# An antibody Fv against a VRR-NUC domain-containing protein

One lysine stood out on the target, a VRR-NUC domain-containing protein: it lay on a strand where two loops of the starting antibody converged. Nearby, hydrophobic side chains stretched across the strands toward a helix.

Target sequence: MASGFQNRIKREYEKKGYKVIKLAKTNANGITDLMCLKDGKSIFIESKEANDSLKELQKYRIDELKALGFDAFCLQDGKGRVYG

Starting Fv: VH: QVQLVQSGAEVKKPGSSVKVSCKASGGILGDYLVGWVRQAPGQGLEWVGSVIATYGMINYARKFQGRVTITADKSSNIAYMELTSLRFEDTAVYYCARDIDIETEDGEKELSLAMAVWGQGTTVTVSS VL: QSALTQPPSASGSPGQSVTISCTGTYNDDVDYDKISWYQQHAGKVPKLMIFEVNQRASGVPDRFSGSKSGNTASLTVSGLQAEDEADYYCSSVNIFSLRLVFGGGTKLTVL

Predicted structure:
Amino acid sequence: MASGFQNRIKREYEKKGYKVIKLAKTNANGITDLMCLKDGKSIFIESKEANDSLKELQKYRIDELKALGFDAFCLQDGKGRVYG
Amino acid sequence: QVQLVQSGAEVKKPGSSVKVSCKASGGILGDYLVGWVRQAPGQGLEWVGSVIATYGMINYARKFQGRVTITADKSSNIAYMELTSLRFEDTAVYYCARDIDIETEDGEKELSLAMAVWGQGTTVTVSS
Amino acid sequence: QSALTQPPSASGSPGQSVTISCTGTYNDDVDYDKISWYQQHAGKVPKLMIFEVNQRASGVPDRFSGSKSGNTASLTVSGLQAEDEADYYCSSVNIFSLRLVFGGGTKLTVL
């Protein structure tokens, strides 16, 4: 059930024509949950359940990805885009 | 099962260009990463660049930036690599290869970036 | 783009085990676990043996295994057979930039 919102995000982006890759198996601590590819660009999305919080390392990684020129942000169930 | 068939051998003069084709049968290319790898005589494997046509992702090794163009035509199931301003050191066998076919439990393709299917290679000889 | 260092050669007798190393550069501090190994017999096209560090490609015997510790990946060939004589290449990929690099290759000789 913790992956329910994440899977909804994945399906929504797949419907928009993105290739969605789950990053849960990477060794990069605090990296976002999803990487979405379309039109030569990468989007990185951290997903948070309604009762969860965005951790400081996760904010740092989102900021790091944005500094590298990628689109990166956090979506929270019931709240929409809450960081990045 | 997917097979990759490449265009035939080429003999080119320095300063000219070559365009190698890679046609897939028994499967589609567009959703997969298609990589181009070359091997000069007696040397190792060298990544040239890659494409994922459906998602518009194109990447080149820094060594080839500005001289290589990689494209793919989803409707014809053909990928292309064009190398310009040819030099003697560009003499090599050029391979196309496709990423391994791995599906998630929900049936979607996953990128592993491991080249499981290889073309037969195209020998490009740069000679005066 | 990371460099991968392999020993230029390795050898073993039939039935023995041989391990080939593949060491990455220190300039990439994010580890992505996308290491692959390829076998190439003389005059043949490369064949994928191992992907994602330790997953065998279809049809690859279980005497081929992969592992990783820190920035060093290893290919181990146990029960060495004459047909294992070939060149072996590791590859690494940065999943975020989709850039790939090969090691310099290791010639495995079966004595």

All structures and changes in binding here were computed, not measured. Antibody residues carry HC (heavy chain) or LC (light chain), and unprefixed residues belong to the target. Numbering is sequential along each chain.

Initially, HC Tyr55 in CDR-H2 rested against Tyr18 and that lysine, Lys19, while its backbone hydrogen-bonded to those of Asp39 and Gly40. CDR-H3 met Lys19 and Ile21, and CDR-L3 covered Ile31 and Phe44. Each round modified the best design so far, the reference, and was judged against it.

## CDR-H2 and the hydrophobic strands

Round 1 combined HC p.Met57Ile with HC p.Lys109Glu, and the variant was predicted to associate less readily than the reference. HC Met57 had lain against Leu37, Gly40 and Lys41, and HC Lys109 had made a backbone hydrogen bond to Lys19. The variant could not be placed reliably and was dropped. Branched isoleucine may fit poorly where flexible methionine lay, although the charge reversal could equally be responsible.

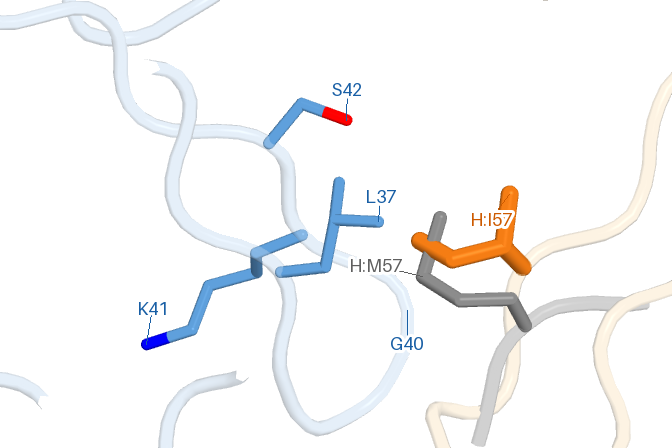
HC p.Met57Ile beside Leu37, Gly40, Lys41 and Ser42, with the old side chain gray, the new one orange and target residues blue. Dashes in these pictures mark polar contacts in a single prediction; the text goes by what most predictions agree on, which may be fewer bonds.

Round 2 brought LC p.Asp31Gln and LC p.Ile95Met, and one would expect this variant to bind about as tightly as the reference. LC Gln31 lost the aspartate's glancing contact with Thr26. LC Met95 brushed Leu23 as well as Met35, but its extra reach produced no firm packing. Neither replacement was kept.

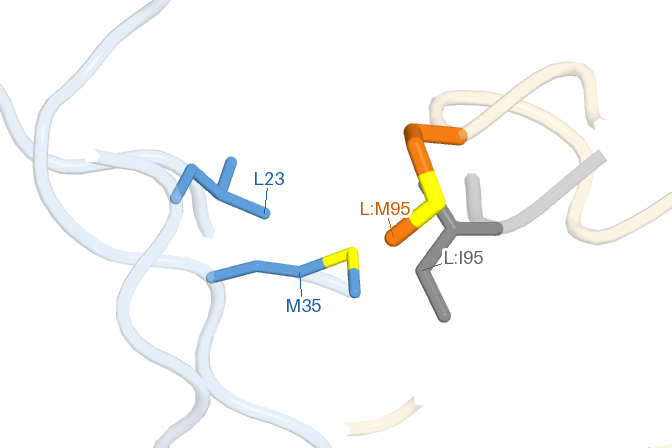
LC p.Ile95Met with target Leu23 and Met35.

In round 3, the predicted effect of HC p.Tyr55Gly with HC p.Lys109Gln was detrimental. Glycine removed the ring that had covered Tyr18 and Lys19, and may also have loosened the backbone that paired with Asp39 and Gly40. With no dependable model of the complex, the glutamine's share remained unknown. The reference stood.

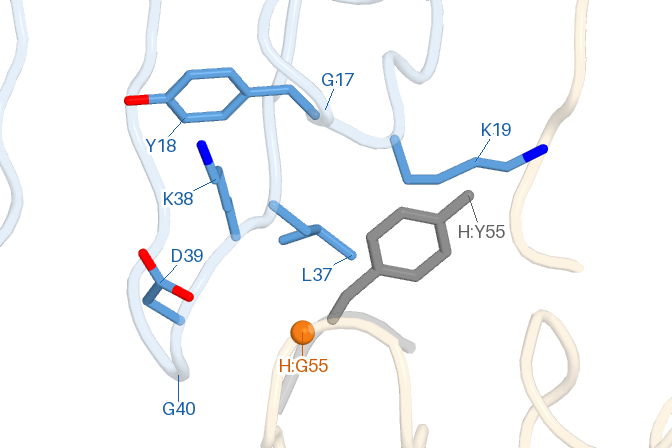
HC p.Tyr55Gly laid onto the earlier pose, near target Tyr18, Lys19, Asp39 and Gly40.

The thing to know about round 4, HC p.Tyr55Phe with HC p.Leu111Pro, is that it left the predicted strength of the interaction about the same. The Fv nevertheless sat differently: HC Phe55 had no consistent partner, and HC Pro111 met helical Arg8, whereas the leucine had met Ile21. This variant, which was set aside, therefore said little about phenylalanine in the original site.

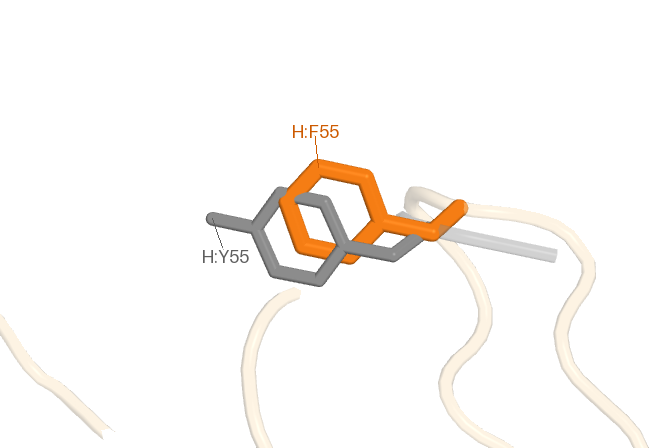
HC p.Tyr55Phe with the old binder laid onto the new pose, and no target residue close enough to draw.

Round 5 paired HC p.Tyr55Gly with LC p.Asp31Asn, giving a variant predicted to associate less readily than the reference. No trustworthy arrangement emerged, and it was discarded. LC Asp31 had only grazed Thr26, so losing the ring against Tyr18 and Lys19 seemed the likelier cause.

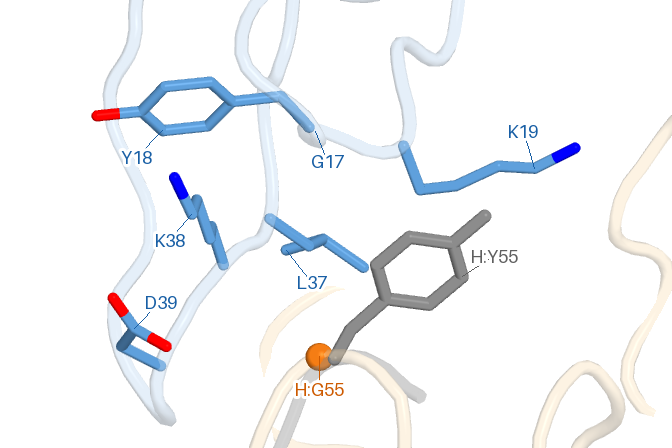
HC p.Tyr55Gly superposed on the earlier pose, beside target Tyr18, Lys19, Leu37 and Asp39.

## CDR-L3 and the patch around Phe44

With round 6's HC p.Asp106Tyr and LC p.Phe96Tyr, one would expect binding about as tight as the reference's. HC Tyr106 skimmed Arg11, where the aspartate had had no regular partner. LC Tyr96 preserved the ring's contacts with Ile31 and Phe44 and added Leu65. The patch apparently tolerated a hydroxyl, but the pair was not retained.

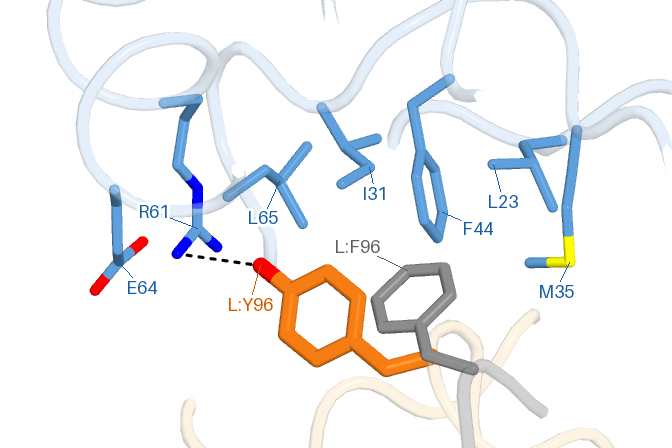
LC p.Phe96Tyr among target residues including Ile31, Phe44 and Leu65.

In round 7, the computed effect of HC p.Tyr55Ser with LC p.Phe96Leu was detrimental. Aromatic rings were withdrawn from both the Tyr18 region and the Phe44 patch, and the binding geometry became uncertain. Leucine at least remained hydrophobic, whereas small, polar serine could hardly reproduce tyrosine's packing, but their effects were not separated. Both were dropped.

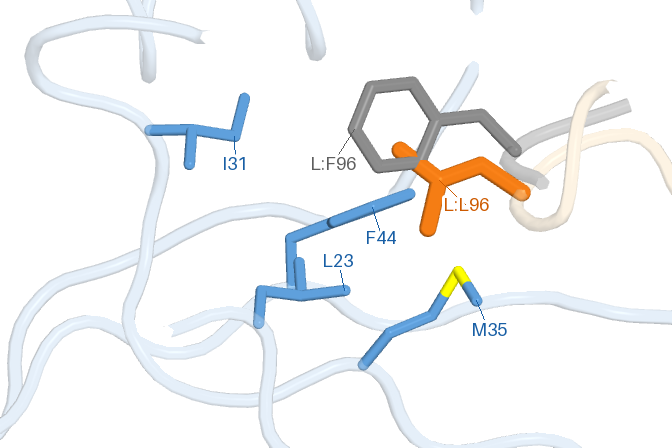
LC p.Phe96Leu laid onto the earlier pose, with target Leu23, Ile31, Met35 and Phe44.

The point about round 8, LC p.Phe96Val with LC p.Leu98Met, is that it strengthened the predicted interaction. LC Val96 kept Phe44 and engaged Leu65 and Phe70, while LC Tyr32 took over the contact with Ile31. LC Met98 settled against Leu37, which the leucine had scarcely reached. Together, the replacements may have let the light chain cover this hydrophobic surface more evenly. The variant became the reference.

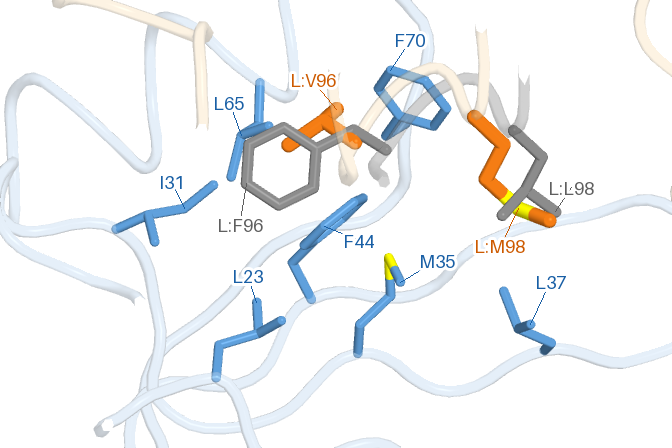
LC p.Phe96Val and LC p.Leu98Met near target Ile31, Leu37, Phe44, Leu65 and Phe70.

## CDR-H3 along the Lys19 strand

Round 9 introduced HC p.Glu110Asn and LC p.Ile95Val, and the variant was predicted to associate more readily than the reference. HC Glu110 had only brushed Lys25, whereas the asparagine lay against Lys22 and hydrogen-bonded to its backbone, a job that suits a short amide. LC Ile95 had by now been packing against Leu23 and Met35, and valine kept only Leu23.

The Fv also shifted. HC Asp106 hydrogen-bonded to Asn7, HC Glu108 met Asn7 and escaped the like charge of Glu14, and HC Leu111 reached Lys19. These gains plausibly outweighed losing the backbone bond from HC Gly56 to Gly40 and the contact of HC Met57 with Lys41. Both replacements were carried forward.

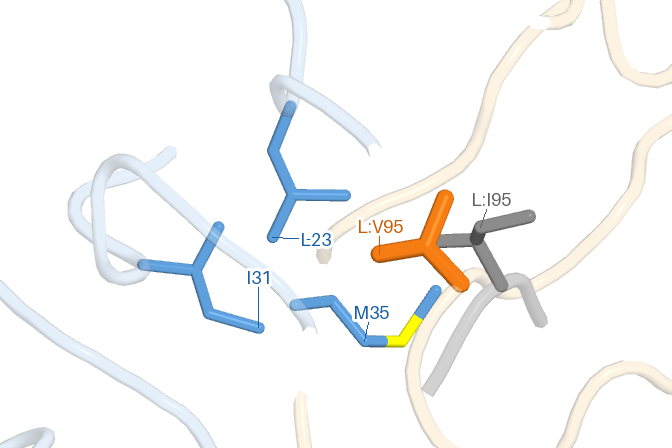
LC p.Ile95Val with target Leu23, Ile31 and Met35.

Round 10 made HC p.Leu111Ala and LC p.Asp29Ser, and one would expect this variant to bind more tightly than the reference. HC Ala111 held Ile21 but released Lys19, which gained packing from HC Ile52 and a backbone hydrogen bond from HC Asp31. LC Ser29 gave up a marginal contact with Glu64, and LC Val95 picked up Met35. A smaller side chain may have made room around Lys19, and removing an acid near Glu64 may have eased repulsion. This became the reference.

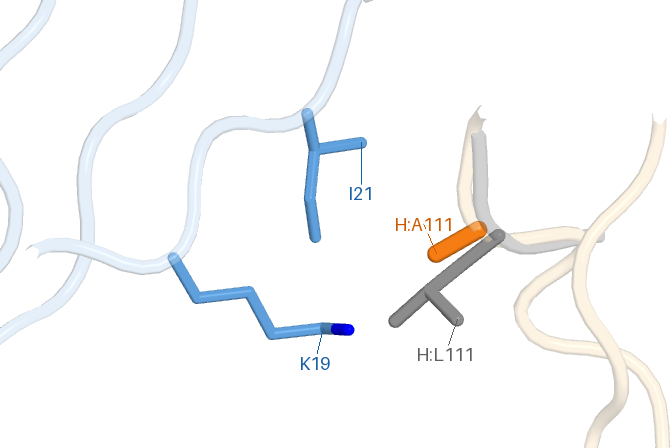
HC p.Leu111Ala with target Lys19 and Ile21.

## The helices and the rim of the site

In round 11, the predicted effect of LC p.Asp31Tyr with LC p.Val96Trp was neutral. Tryptophan added Phe44, Glu64 and Leu68 to valine's Leu65 and Phe70, while LC Val30 reached Ile31 and LC Met98 reached Met35. However, LC Tyr31 lost the aspartate's hydrogen bond and packing with Asn29, and LC Tyr32 lost Ile31 and its hydrogen bond to Glu64. Extra packing seemed to be offset by lost polar contacts, and the reference stayed.

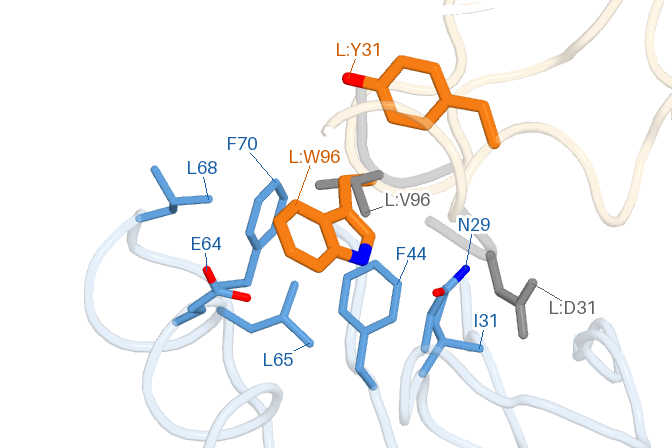
LC p.Val96Trp and LC p.Asp31Tyr near target Asn29, Phe44, Glu64, Leu65, Leu68 and Phe70.

The thing to know about round 12, HC p.Ile52Ser with HC p.Asp106Ser, is that it greatly weakened the modelled interaction. HC Ile52 had leaned on Lys19, and HC Asp106 had hydrogen-bonded to Asn7 and formed a salt bridge with Lys22. Serine offers neither the bulk nor the charge, which may explain why no convincing complex was found. The aspartate had been replaceable in round 6, but that was before it acquired these partners. The pair was rejected.

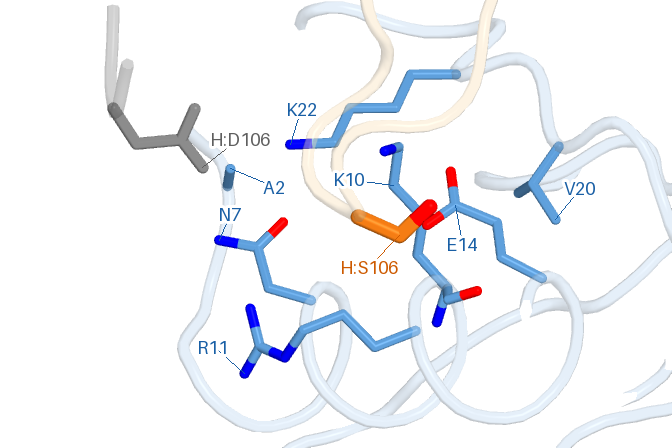
HC p.Asp106Ser laid onto the earlier pose, near target Asn7, Lys10, Arg11 and Lys22.

## Around Lys19 and across to CDR-L3

Round 13 joined HC p.Tyr55His to LC p.Glu52Gln, and the variant was predicted to associate far less readily than the reference. It had no well-defined placement and was discarded. LC Glu52 had made no lasting target contact, so suspicion fell on histidine, whose smaller, more polar ring may poorly replace tyrosine against Tyr18, Lys19 and Leu37.

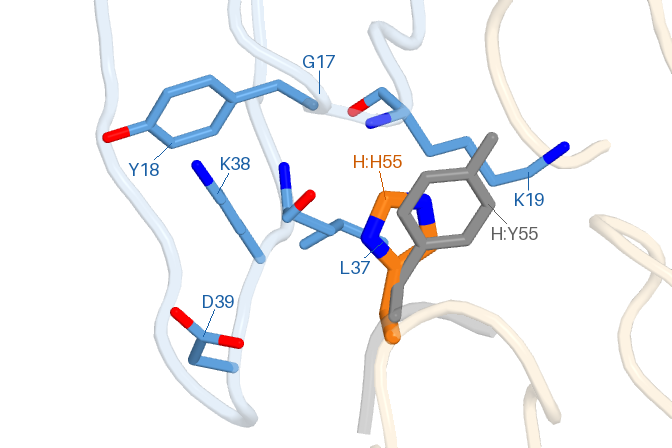
HC p.Tyr55His superposed on the earlier pose, beside target Tyr18, Lys19, Leu37 and Asp39.

For round 14's HC p.Ala111Asp and LC p.Lys34Ile, one would expect binding about as tight as the reference's. HC Asp111 kept Ile21 and formed a salt bridge with Lys19. LC Ile34 exchanged faint contacts with Lys22 and Leu23 for packing against Thr26, and LC Met98 reached Met35. These contacts did not explain the lack of improvement, and neither replacement was kept.

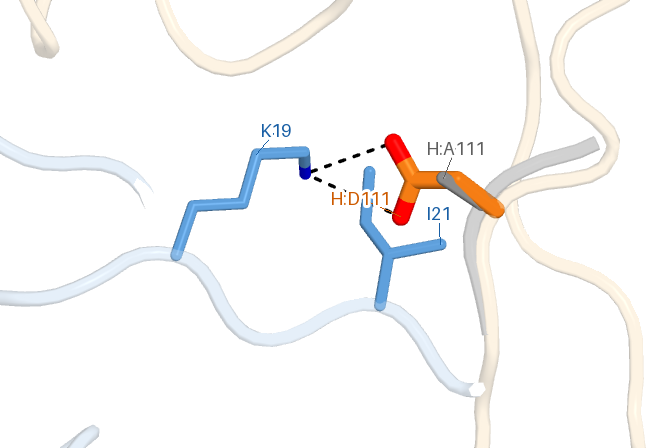
HC p.Ala111Asp with target Lys19 and Ile21.

In round 15, the computed effect of HC p.Tyr55Phe with LC p.Val95Ile was neutral. HC Phe55 reproduced the packing against Tyr18, Lys19 and Leu37 and the backbone bonds to Asp39 and Gly40, suggesting that the hydroxyl was dispensable. LC Ile95 covered Leu23 and Met35 just as valine had, hinting that round 9 owed more to its asparagine. The reference was unchanged.

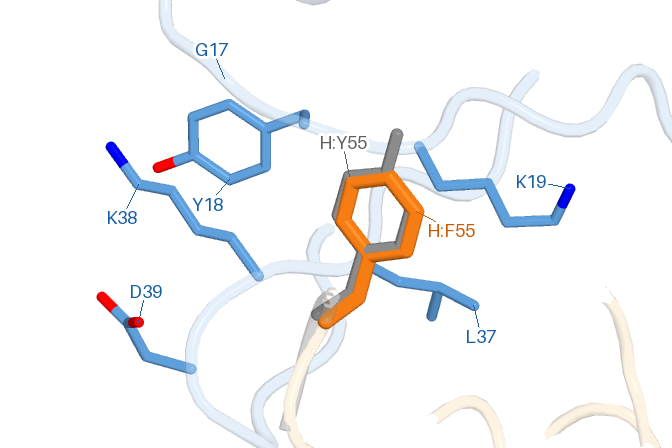
HC p.Tyr55Phe beside target Tyr18, Lys19, Leu37 and Asp39.

What mattered about round 16, HC p.Glu108Met with LC p.Val96Gly, was that it sharply weakened the predicted interaction. HC Glu108 had rested on Asn7 and formed salt bridges with Lys10 and Arg11, which uncharged methionine cannot make. Glycine left no side chain for Leu65 and Phe70. Either loss could explain why the complex was no longer modelled with confidence, and both replacements were dropped.

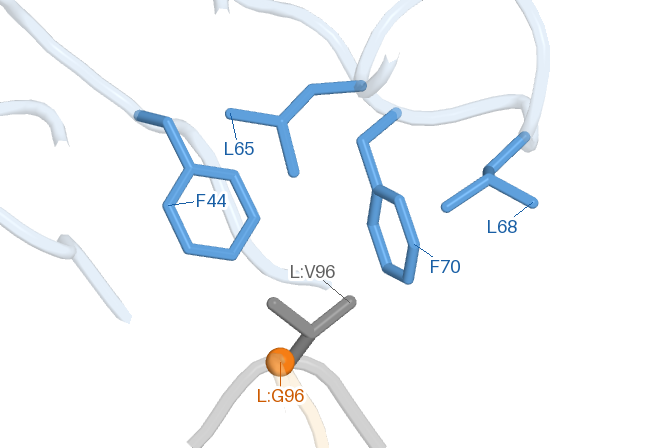
LC p.Val96Gly laid onto the earlier pose, with target Phe44, Leu65, Leu68 and Phe70.

## The whole interface

The best design came from round 10. It carried HC p.Glu110Asn, HC p.Leu111Ala, LC p.Asp29Ser, LC p.Ile95Val, LC p.Phe96Val and LC p.Leu98Met. It was predicted to bind far better than the starting Fv, through a confidently modelled interface.

Final Fv: VH: QVQLVQSGAEVKKPGSSVKVSCKASGGILGDYLVGWVRQAPGQGLEWVGSVIATYGMINYARKFQGRVTITADKSSNIAYMELTSLRFEDTAVYYCARDIDIETEDGEKNASLAMAVWGQGTTVTVSS VL: QSALTQPPSASGSPGQSVTISCTGTYNDSVDYDKISWYQQHAGKVPKLMIFEVNQRASGVPDRFSGSKSGNTASLTVSGLQAEDEADYYCSSVNVVSMRLVFGGGTKLTVL

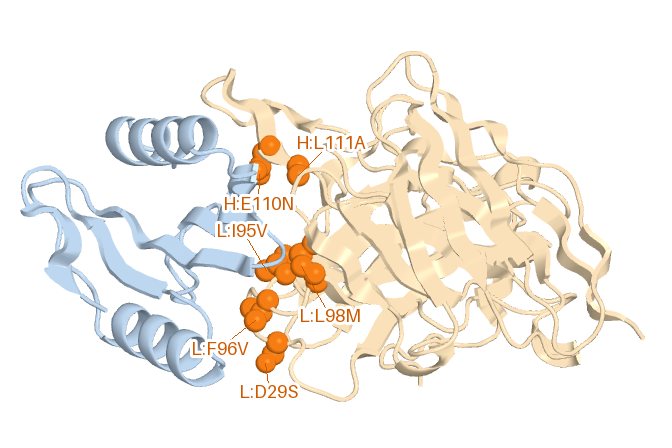
The whole final complex, with the target pale blue, the binder pale orange and side chains that differ from the start as orange spheres.

Because replacements came in pairs, preferences at single positions remain inferences. In CDR-H2, the predictions favored tyrosine or phenylalanine at HC 55, with the loop's backbone paired to Asp39 and Gly40, and hydrophobic support from HC Ile52 and HC Met57. In CDR-H3, they favored acids at HC 106 and HC 108 facing Lys22, Lys10 and Arg11, asparagine at HC 110 for the Lys22 backbone, and a compact residue over Ile21 at HC 111.

On the light chain, they favored valine or isoleucine at LC 95, and a hydrophobic side chain at LC 96, where valine sufficed alongside LC Met98. LC Asp31 and LC Tyr32 supplied hydrogen bonds at the rim. Extra bulk or an added salt bridge did not guarantee a predicted gain. The changes to avoid were glycine, serine or histidine at HC 55, and combinations that stripped hydrophobic packing while neutralizing the engaged acids of CDR-H3.